Scientist: How does a small protein grip a site that mixes an exposed strand edge, aromatic and aliphatic side chains, and scattered charges? The target is a SnoaL-like domain-containing protein from Pseudomonadota.

Its sequence is: MSLEQRLARLEALEAIRLLKHCYFNACDLKEVEAIRACFAEGAIVIDYGPLGTFGERDSFVALYQSMACNERVIDLHHGANPEIELTGEDEALGRWALYYFNLDAETGATRQLGGVYQDRYRCIDGAWKIVETVFRAHSVVESVASN

The starting minibinder is: GARVVLPLSGPTEEELEELLEPLDNYPVTYEQGENGEFVVVLSNDGDDDEEFVEAISDLASSDEFRAFFDYLI

Co-folded model of the target and the binder:
């Protein structure tokens, strides 16, 4: 493998890490168009278990915007421990741990959730995109608001 | 076309059918799962995905939907 090829692989790995970090930050900051831009156009797989399954990005973003993009929902997505494997010139797999915290600003109720993402990425027109993302929770801790 | 699968917890079948009534123009099916939840499949066979996406947004904005759908990730 040439030096140029080794550098290109490292740049791809870093771009994929940035893509997923951008997704989490866009969700927390409610940047709807930034969330949409993380996903490829056309047929994709978003499979979030109890949150639902979506076959293309626009239906997911519409639901997400209605449910989460308001001042009542205070989210924090901490993605960690990425294991990213380049599986082809323009294809990759990723596995990420998630530690998630939510505060309901109206009631004070909280939820902490731990789980794992299993993702597939493609490089499309020079930009890495999520084409498949599967999330499963391993643990959930909830508090109830005081009266 | 577009396809969305949503698990909803808590409605009776009558409440679910009432909630889904505005989506009569789309192929909508549902089945009851092992834990009593309804698994709703919403599809768009037609040409206008923008109209379908708007219908999803309208559904997700209703208080009734929010009572049955726990979104947290």
């Amino acid at each position: 493998m040439s030096l140029e090829q080794r550098l290109a692989r490292l740049e791809a790995l870093e771009a994929i890490r940035l893509l997923k970090h951008c997704y989490f930050n866009a969700c927390d900051l409610k940047e709807v168009e930034a969330i949409r831009a993380c996903f490829a156009e056309g047929a994709i797989v978003i499979d979030y278990g109890p949150l639902g399954t979506f076959g293309e990005r626009d239906s997911f973003v519409a639901l997400y915007q209605s449910m989460a993009c308001n001042e009542r929902v205070i989210d924090l997505h901490h993605g960690a421990n990425p294991e990213i494997e380049l599986t082809g010139e323009d294809e990759a797999l990723g596995r990420w741990a998630l530690y998630y915290f939510n505060l309901d600003a109206e009631t004070g109720a909280t939820r902490q959730l731990g789980g794992v993402y299993q993702d597939r990425y493609r490089c499309i027109d020079g930009a890495w995109k999520i084409v498949e993302t599967v999330f499963r929770a391993h643990s959930v801790v909830e508090s109830v608001a005081s009266n | 076309g577009a396809r969305v699968v949503l698990p909803l917890s808590g409605p009776t079948e009558e409440e679910l059918e009432e909630l889904l009534e505005p989506l009569d123009n789309y192929p909508v099916t549902y089945e009851q799962g092992e834990n009593g939840e309804f698994v709703v499949v919403l599809s768009n066979d037609g040409d206008d995905d923008e109209e379908f996406v708007e219908a999803i947004s309208d559904l997700a904005s209703s208080d009734e939907f929010r009572a049955f759908f726990d979104y947290l990730i």

Colleague: It has to pair backbones, bury nonpolar surface and find partners for any polar groups it covers. Every structure and outcome here is a computed prediction, with no laboratory measurement behind it.

Scientist: Taking that design as the baseline, what about binder alanine 60 to isoleucine with phenylalanine 65 to histidine?

Colleague: Predicted affinity falls sharply. In the baseline, both residues touch target Leu63, and Phe65 also covers target Met67. The mutant has no reliable pose, so crowding at 60 and polarity at 65 are both only suspects.

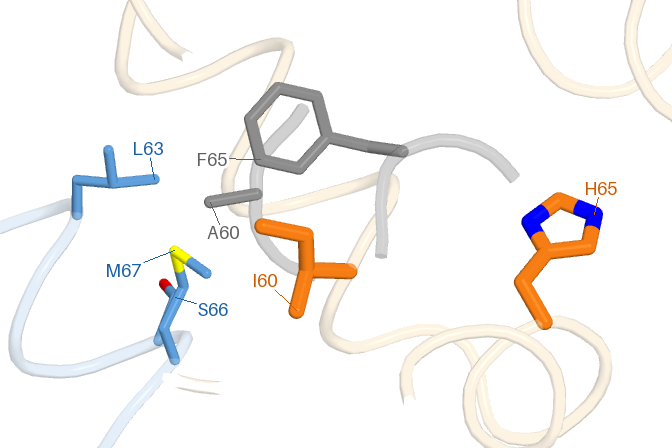
Alanine 60 to isoleucine and phenylalanine 65 to histidine near target Leu63, Ser66 and Met67, with old side chains gray, new ones orange and target residues blue. Dashes in these pictures mark polar contacts in a single prediction; the description keeps to bonds found in a majority of the models.

Scientist: And leucine 6 to valine with isoleucine 73 to histidine?

Colleague: A large predicted loss, with no trustworthy placement. Binder Leu6 rests on target Phe54, and Ile73 on target Tyr48, Leu51 and Phe135. Either a shorter or a more polar side chain could weaken that packing.

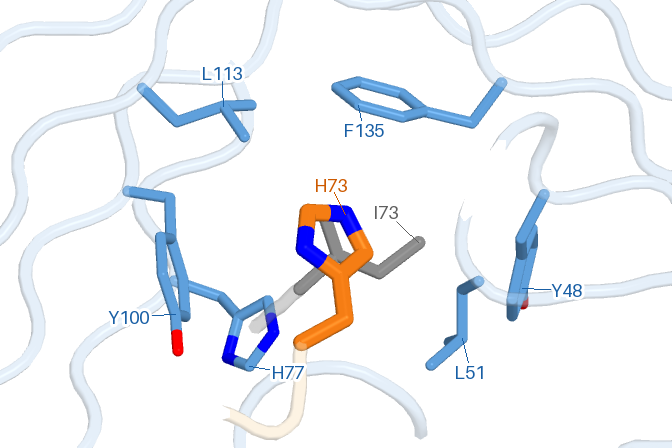
Isoleucine 73 to histidine among target Tyr48, Leu51, His77 and Phe135.

Scientist: What about isoleucine 73 to tryptophan?

Colleague: It is predicted to be harmless, though no improvement, so the baseline stays. The ring trades isoleucine's partners for target Phe60, Leu63, Tyr64 and Met67. Its backbone still hydrogen-bonds to target His77 and adds Tyr100. One hydrophobic patch apparently substitutes for another.

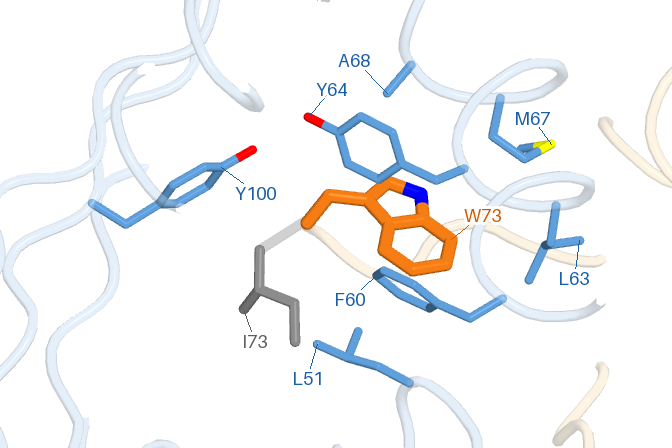
Isoleucine 73 to tryptophan beside target Phe60, Leu63, Tyr64 and Met67.

Scientist: Phenylalanine 65 to glutamate?

Colleague: Computed binding goes down steeply, and the pose becomes uncertain. Target Leu63 and Met67 suit a nonpolar ring, whereas a carboxylate would probably shed water there without compensation.

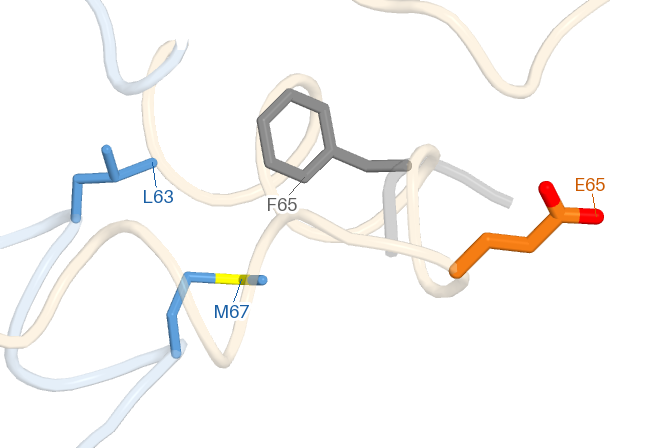
Phenylalanine 65 to glutamate, overlaid on the baseline pose near target Leu63 and Met67.

Scientist: How does valine 4 to glutamine fare?

Colleague: Predicted binding is much weaker, with no dependable pose. Binder Val4 packs against target Phe54, between residues that pair with the target's strand. Glutamine is polar and less inclined to form strands, which may undermine both roles.

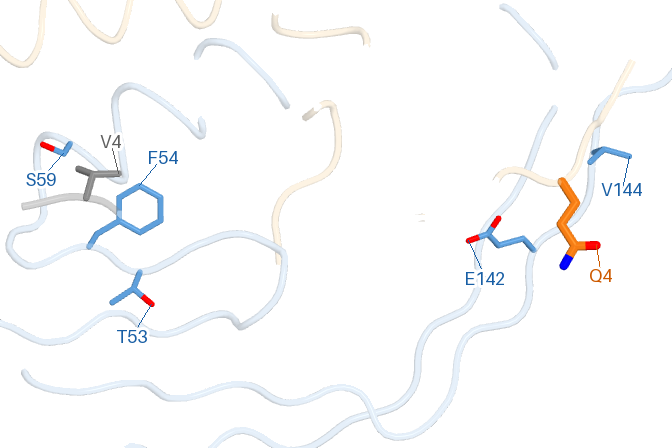
Valine 4 to glutamine, overlaid on the baseline pose near target Thr53 and Phe54.

Scientist: And aspartate 70 to serine?

Colleague: That is predicted to be very harmful, leaving no convincing arrangement. Binder Asp70 forms a salt bridge with target Arg111. Serine cannot supply the charge, which suggests this pairing helps anchor the binder's tail.

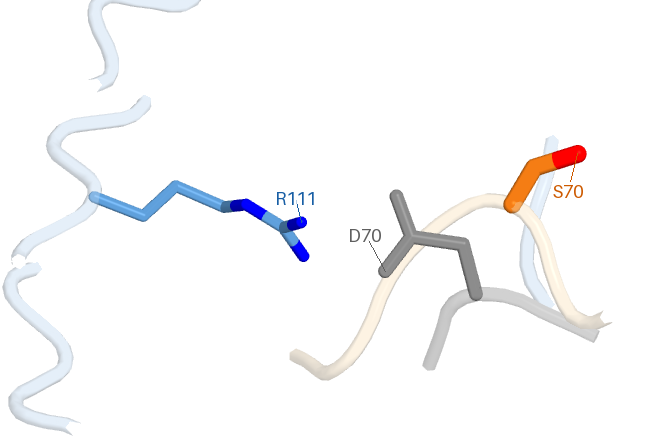
Aspartate 70 to serine near target Arg111.

Scientist: Proline 7 to glutamate with alanine 60 to arginine?

Colleague: Predicted affinity falls a long way, and the binder cannot be placed reliably. Its Pro7 touches target Pro50, and its Ala60 target Leu63. Both nonpolar contacts receive a larger, charged residue, so neither can be singled out.

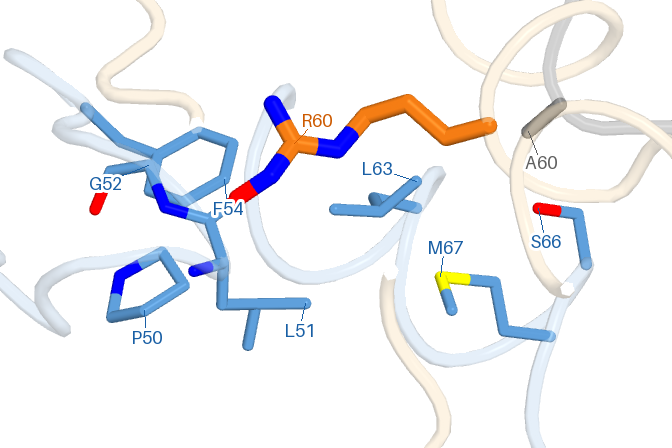
Alanine 60 to arginine near target Leu63, Ser66 and Met67.

Scientist: What about alanine 60 to glycine?

Colleague: Computed binding goes up, and this becomes the baseline. Gly60 only grazes target Leu63, Ser66 and Met67, while binder Ile56 now reaches Leu63. Binder Ser57 loses its hydrogen bonds to Ser66, and binder Arg66 its packing against Met67. Removing the methyl may let the helix settle better, consistent with the losses in both mutants carrying bulk here.

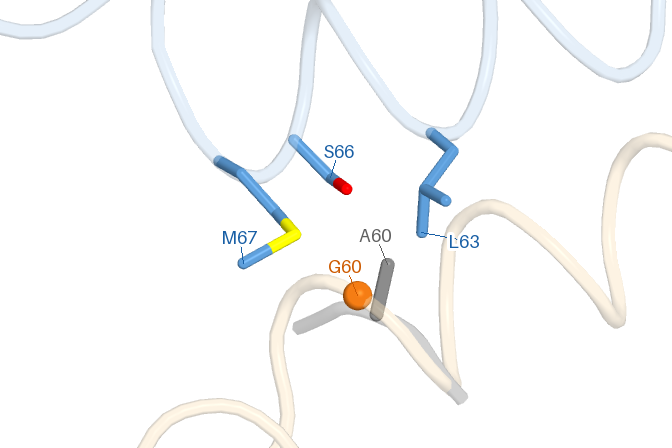
Alanine 60 to glycine facing target Leu63, Ser66 and Met67.

Scientist: Then isoleucine 56 to valine?

Colleague: Predicted binding is weaker. Valine still touches target Leu63, but binder Val5 slips off target Thr53, despite new contacts elsewhere. The shorter side chain may fill the space less well.

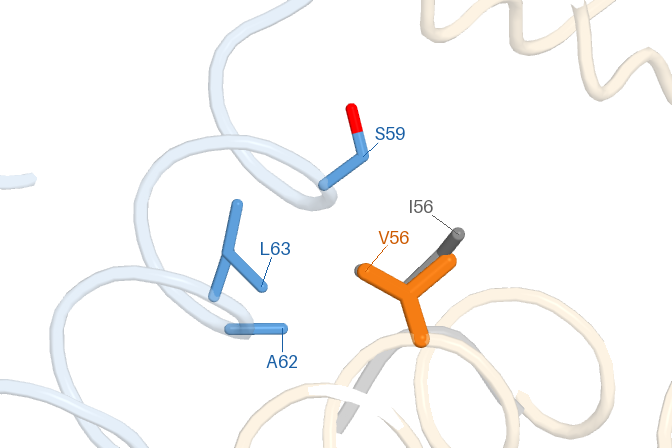
Isoleucine 56 to valine near target Ser59, Ala62 and Leu63.

Scientist: And isoleucine 73 to valine?

Colleague: A predicted loss. In this baseline Ile73 touches target Leu51 and Tyr100. Valine meets target Tyr48, Leu51, Leu98 and Phe135, with backbone hydrogen bonds to Tyr23 and Tyr117. Those contacts don't explain the loss, although tryptophan's tolerance hints that nonpolar bulk matters.

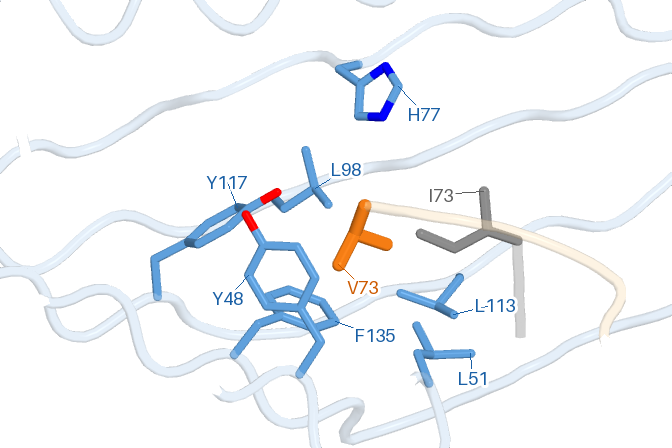
Isoleucine 73 to valine among target Tyr48, Leu51, Leu98 and Phe135, with the baseline binder overlaid on the mutant pose.

Scientist: Serine 57 to threonine with leucine 72 to asparagine?

Colleague: The pair is predicted to be harmful. Either residue at 57 only brushes target Ala62 and Ser66. Position 72 swaps target Leu51 for Tyr100 and a backbone hydrogen bond to Arg111, while binder Val5 loses its packing against target Thr53. The responsible mutation is unclear.

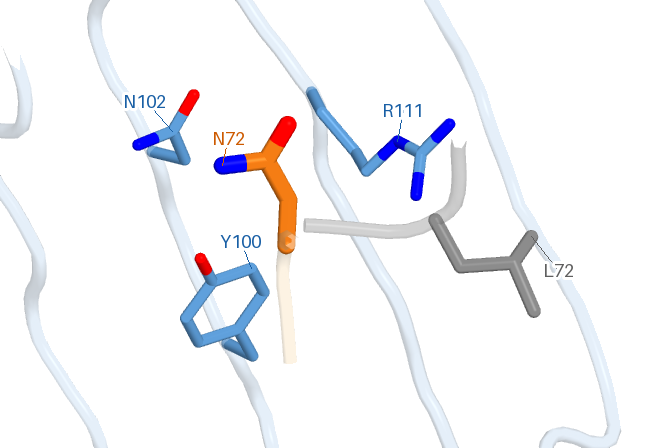
Leucine 72 to asparagine near target Tyr100, Asn102 and Arg111, with the baseline binder overlaid on the mutant pose.

Scientist: What does proline 7 to threonine do?

Colleague: Predicted affinity rises, and the mutation joins Gly60 in the baseline. Both residues lie against target Pro50, so contacts offer no explanation. Threonine favors strands and restores a backbone NH, which may suit the end of this strand.

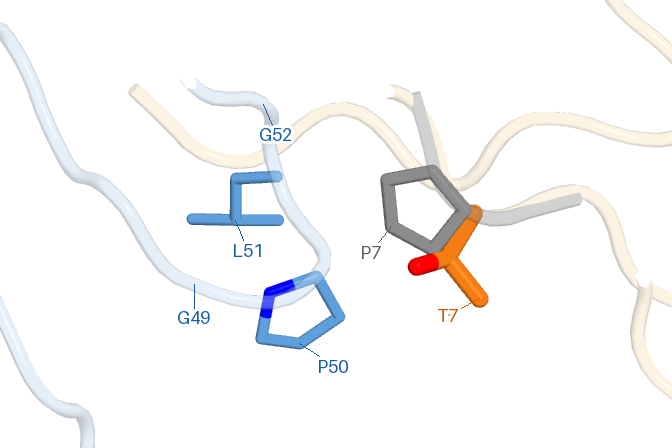
Proline 7 to threonine beside target Pro50 and Leu51.

Scientist: Alanine 2 to histidine with valine 53 to phenylalanine?

Colleague: Computed binding goes down substantially. Binder His2 adds a hydrogen bond to target Glu56, and Phe53 extends beyond target Asp58 to Ser59 and Ala62. However, binder Phe65 and Phe69 both leave target Leu63. Added bulk may displace the binder, though either mutation could be responsible.

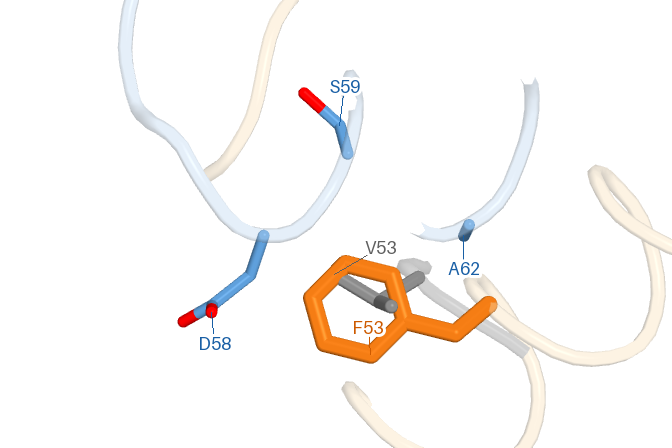
Valine 53 to phenylalanine near target Asp58, Ser59 and Ala62.

Scientist: Tyrosine 71 to methionine with leucine 72 to asparagine?

Colleague: A predicted gain, and both enter the baseline. Binder Tyr71 touches target Met67 and Ala68, whereas flexible Met71 nestles among Phe54, Phe60, Leu63, Tyr64 and Met67. Binder Asn72 keeps leucine's contacts with target Tyr100 and Arg111, adding Asn102 and a backbone hydrogen bond to Arg111. Binder Leu6 reaches target Leu63 as Phe65 and Phe69 leave it. Methionine's burial is a plausible cause, especially since Asn72 also appears in a weaker mutant, but neither mutation is tested alone.

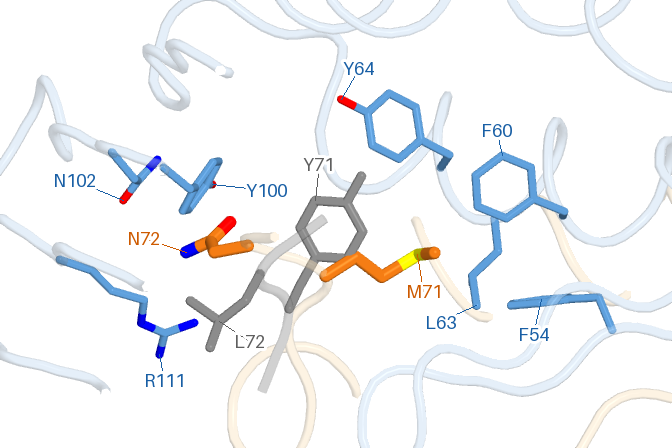
Tyrosine 71 to methionine and leucine 72 to asparagine near target Phe54, Phe60, Tyr64, Tyr100 and Arg111.

Scientist: Valine 5 to phenylalanine with phenylalanine 69 to tryptophan?

Colleague: Predicted binding is far weaker. Position 5 keeps its pairing with target Thr53, and Trp69 keeps target Leu51 and Met67, adding a hydrogen bond to Leu51's backbone. But binder Met71 loses target Phe54, and binder Arg66 its hydrogen bond to target Ser66. The larger rings may disturb their neighbors.

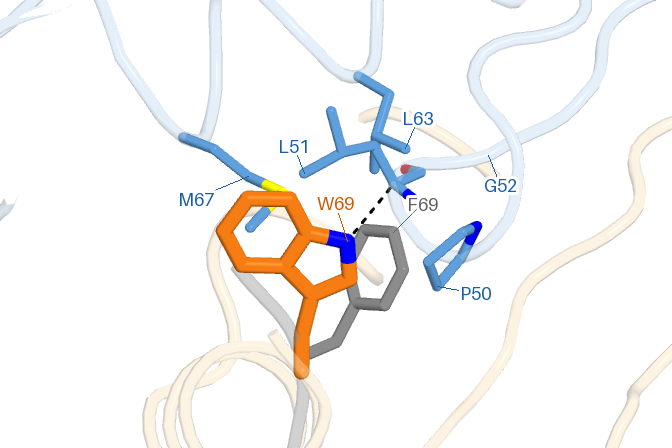
Phenylalanine 69 to tryptophan near target Leu51, Leu63 and Met67.

Scientist: And alanine 2 to isoleucine with arginine 3 to lysine?

Colleague: Predicted affinity holds about level, so neither is kept. Position 2 still touches target Glu56. Lys3 lacks arginine's backbone hydrogen bond to target Gly55, but binder Thr7 gains hydrogen bonds to the backbone of target Pro50 and Leu51, perhaps compensating.

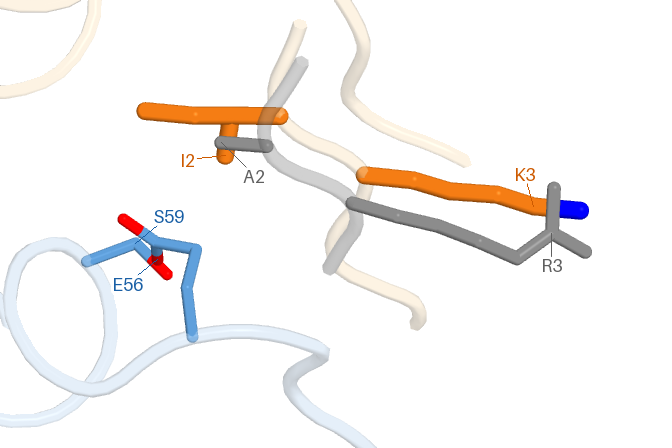
Alanine 2 to isoleucine and arginine 3 to lysine near target Glu56 and Ser59.

Scientist: Which design comes out best overall?

Colleague: The one carrying Thr7, Gly60, Met71 and Asn72, with a confidently modelled interface and much stronger predicted binding than the start.

Its sequence is: GARVVLTLSGPTEEELEELLEPLDNYPVTYEQGENGEFVVVLSNDGDDDEEFVEAISDLGSSDEFRAFFDMNI

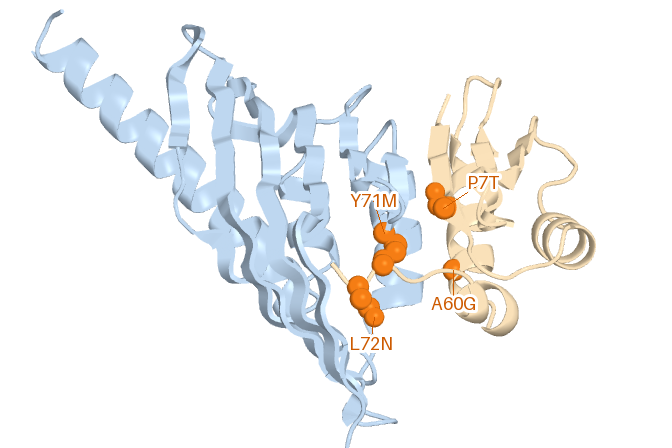
The final complex, with the target pale blue, the binder pale orange and side chains that differ from the start as orange spheres.

Scientist: So what does this target want from a binder?

Colleague: The predictions favor a binder strand paired with target Thr53 and Gly55, with nonpolar Val4 against target Phe54 and threonine at 7. On the binder's helices, they favor glycine at 60, isoleucine at 56 against target Leu63, and phenylalanine at 65 against target Met67. The tail does best with an acid at 70 for target Arg111, Met71 in the hydrophobic patch accompanied by Asn72, and a sizable nonpolar residue at 73.

They argue against polarity at binder position 4, charge at 65, losing the charge at 70, and trimming 56 or 73. Extra bulk at 5, 53, 60 and 69 also looks risky, though that evidence comes from paired mutations. An added hydrogen bond is no guarantee of a predicted gain when packing is lost elsewhere.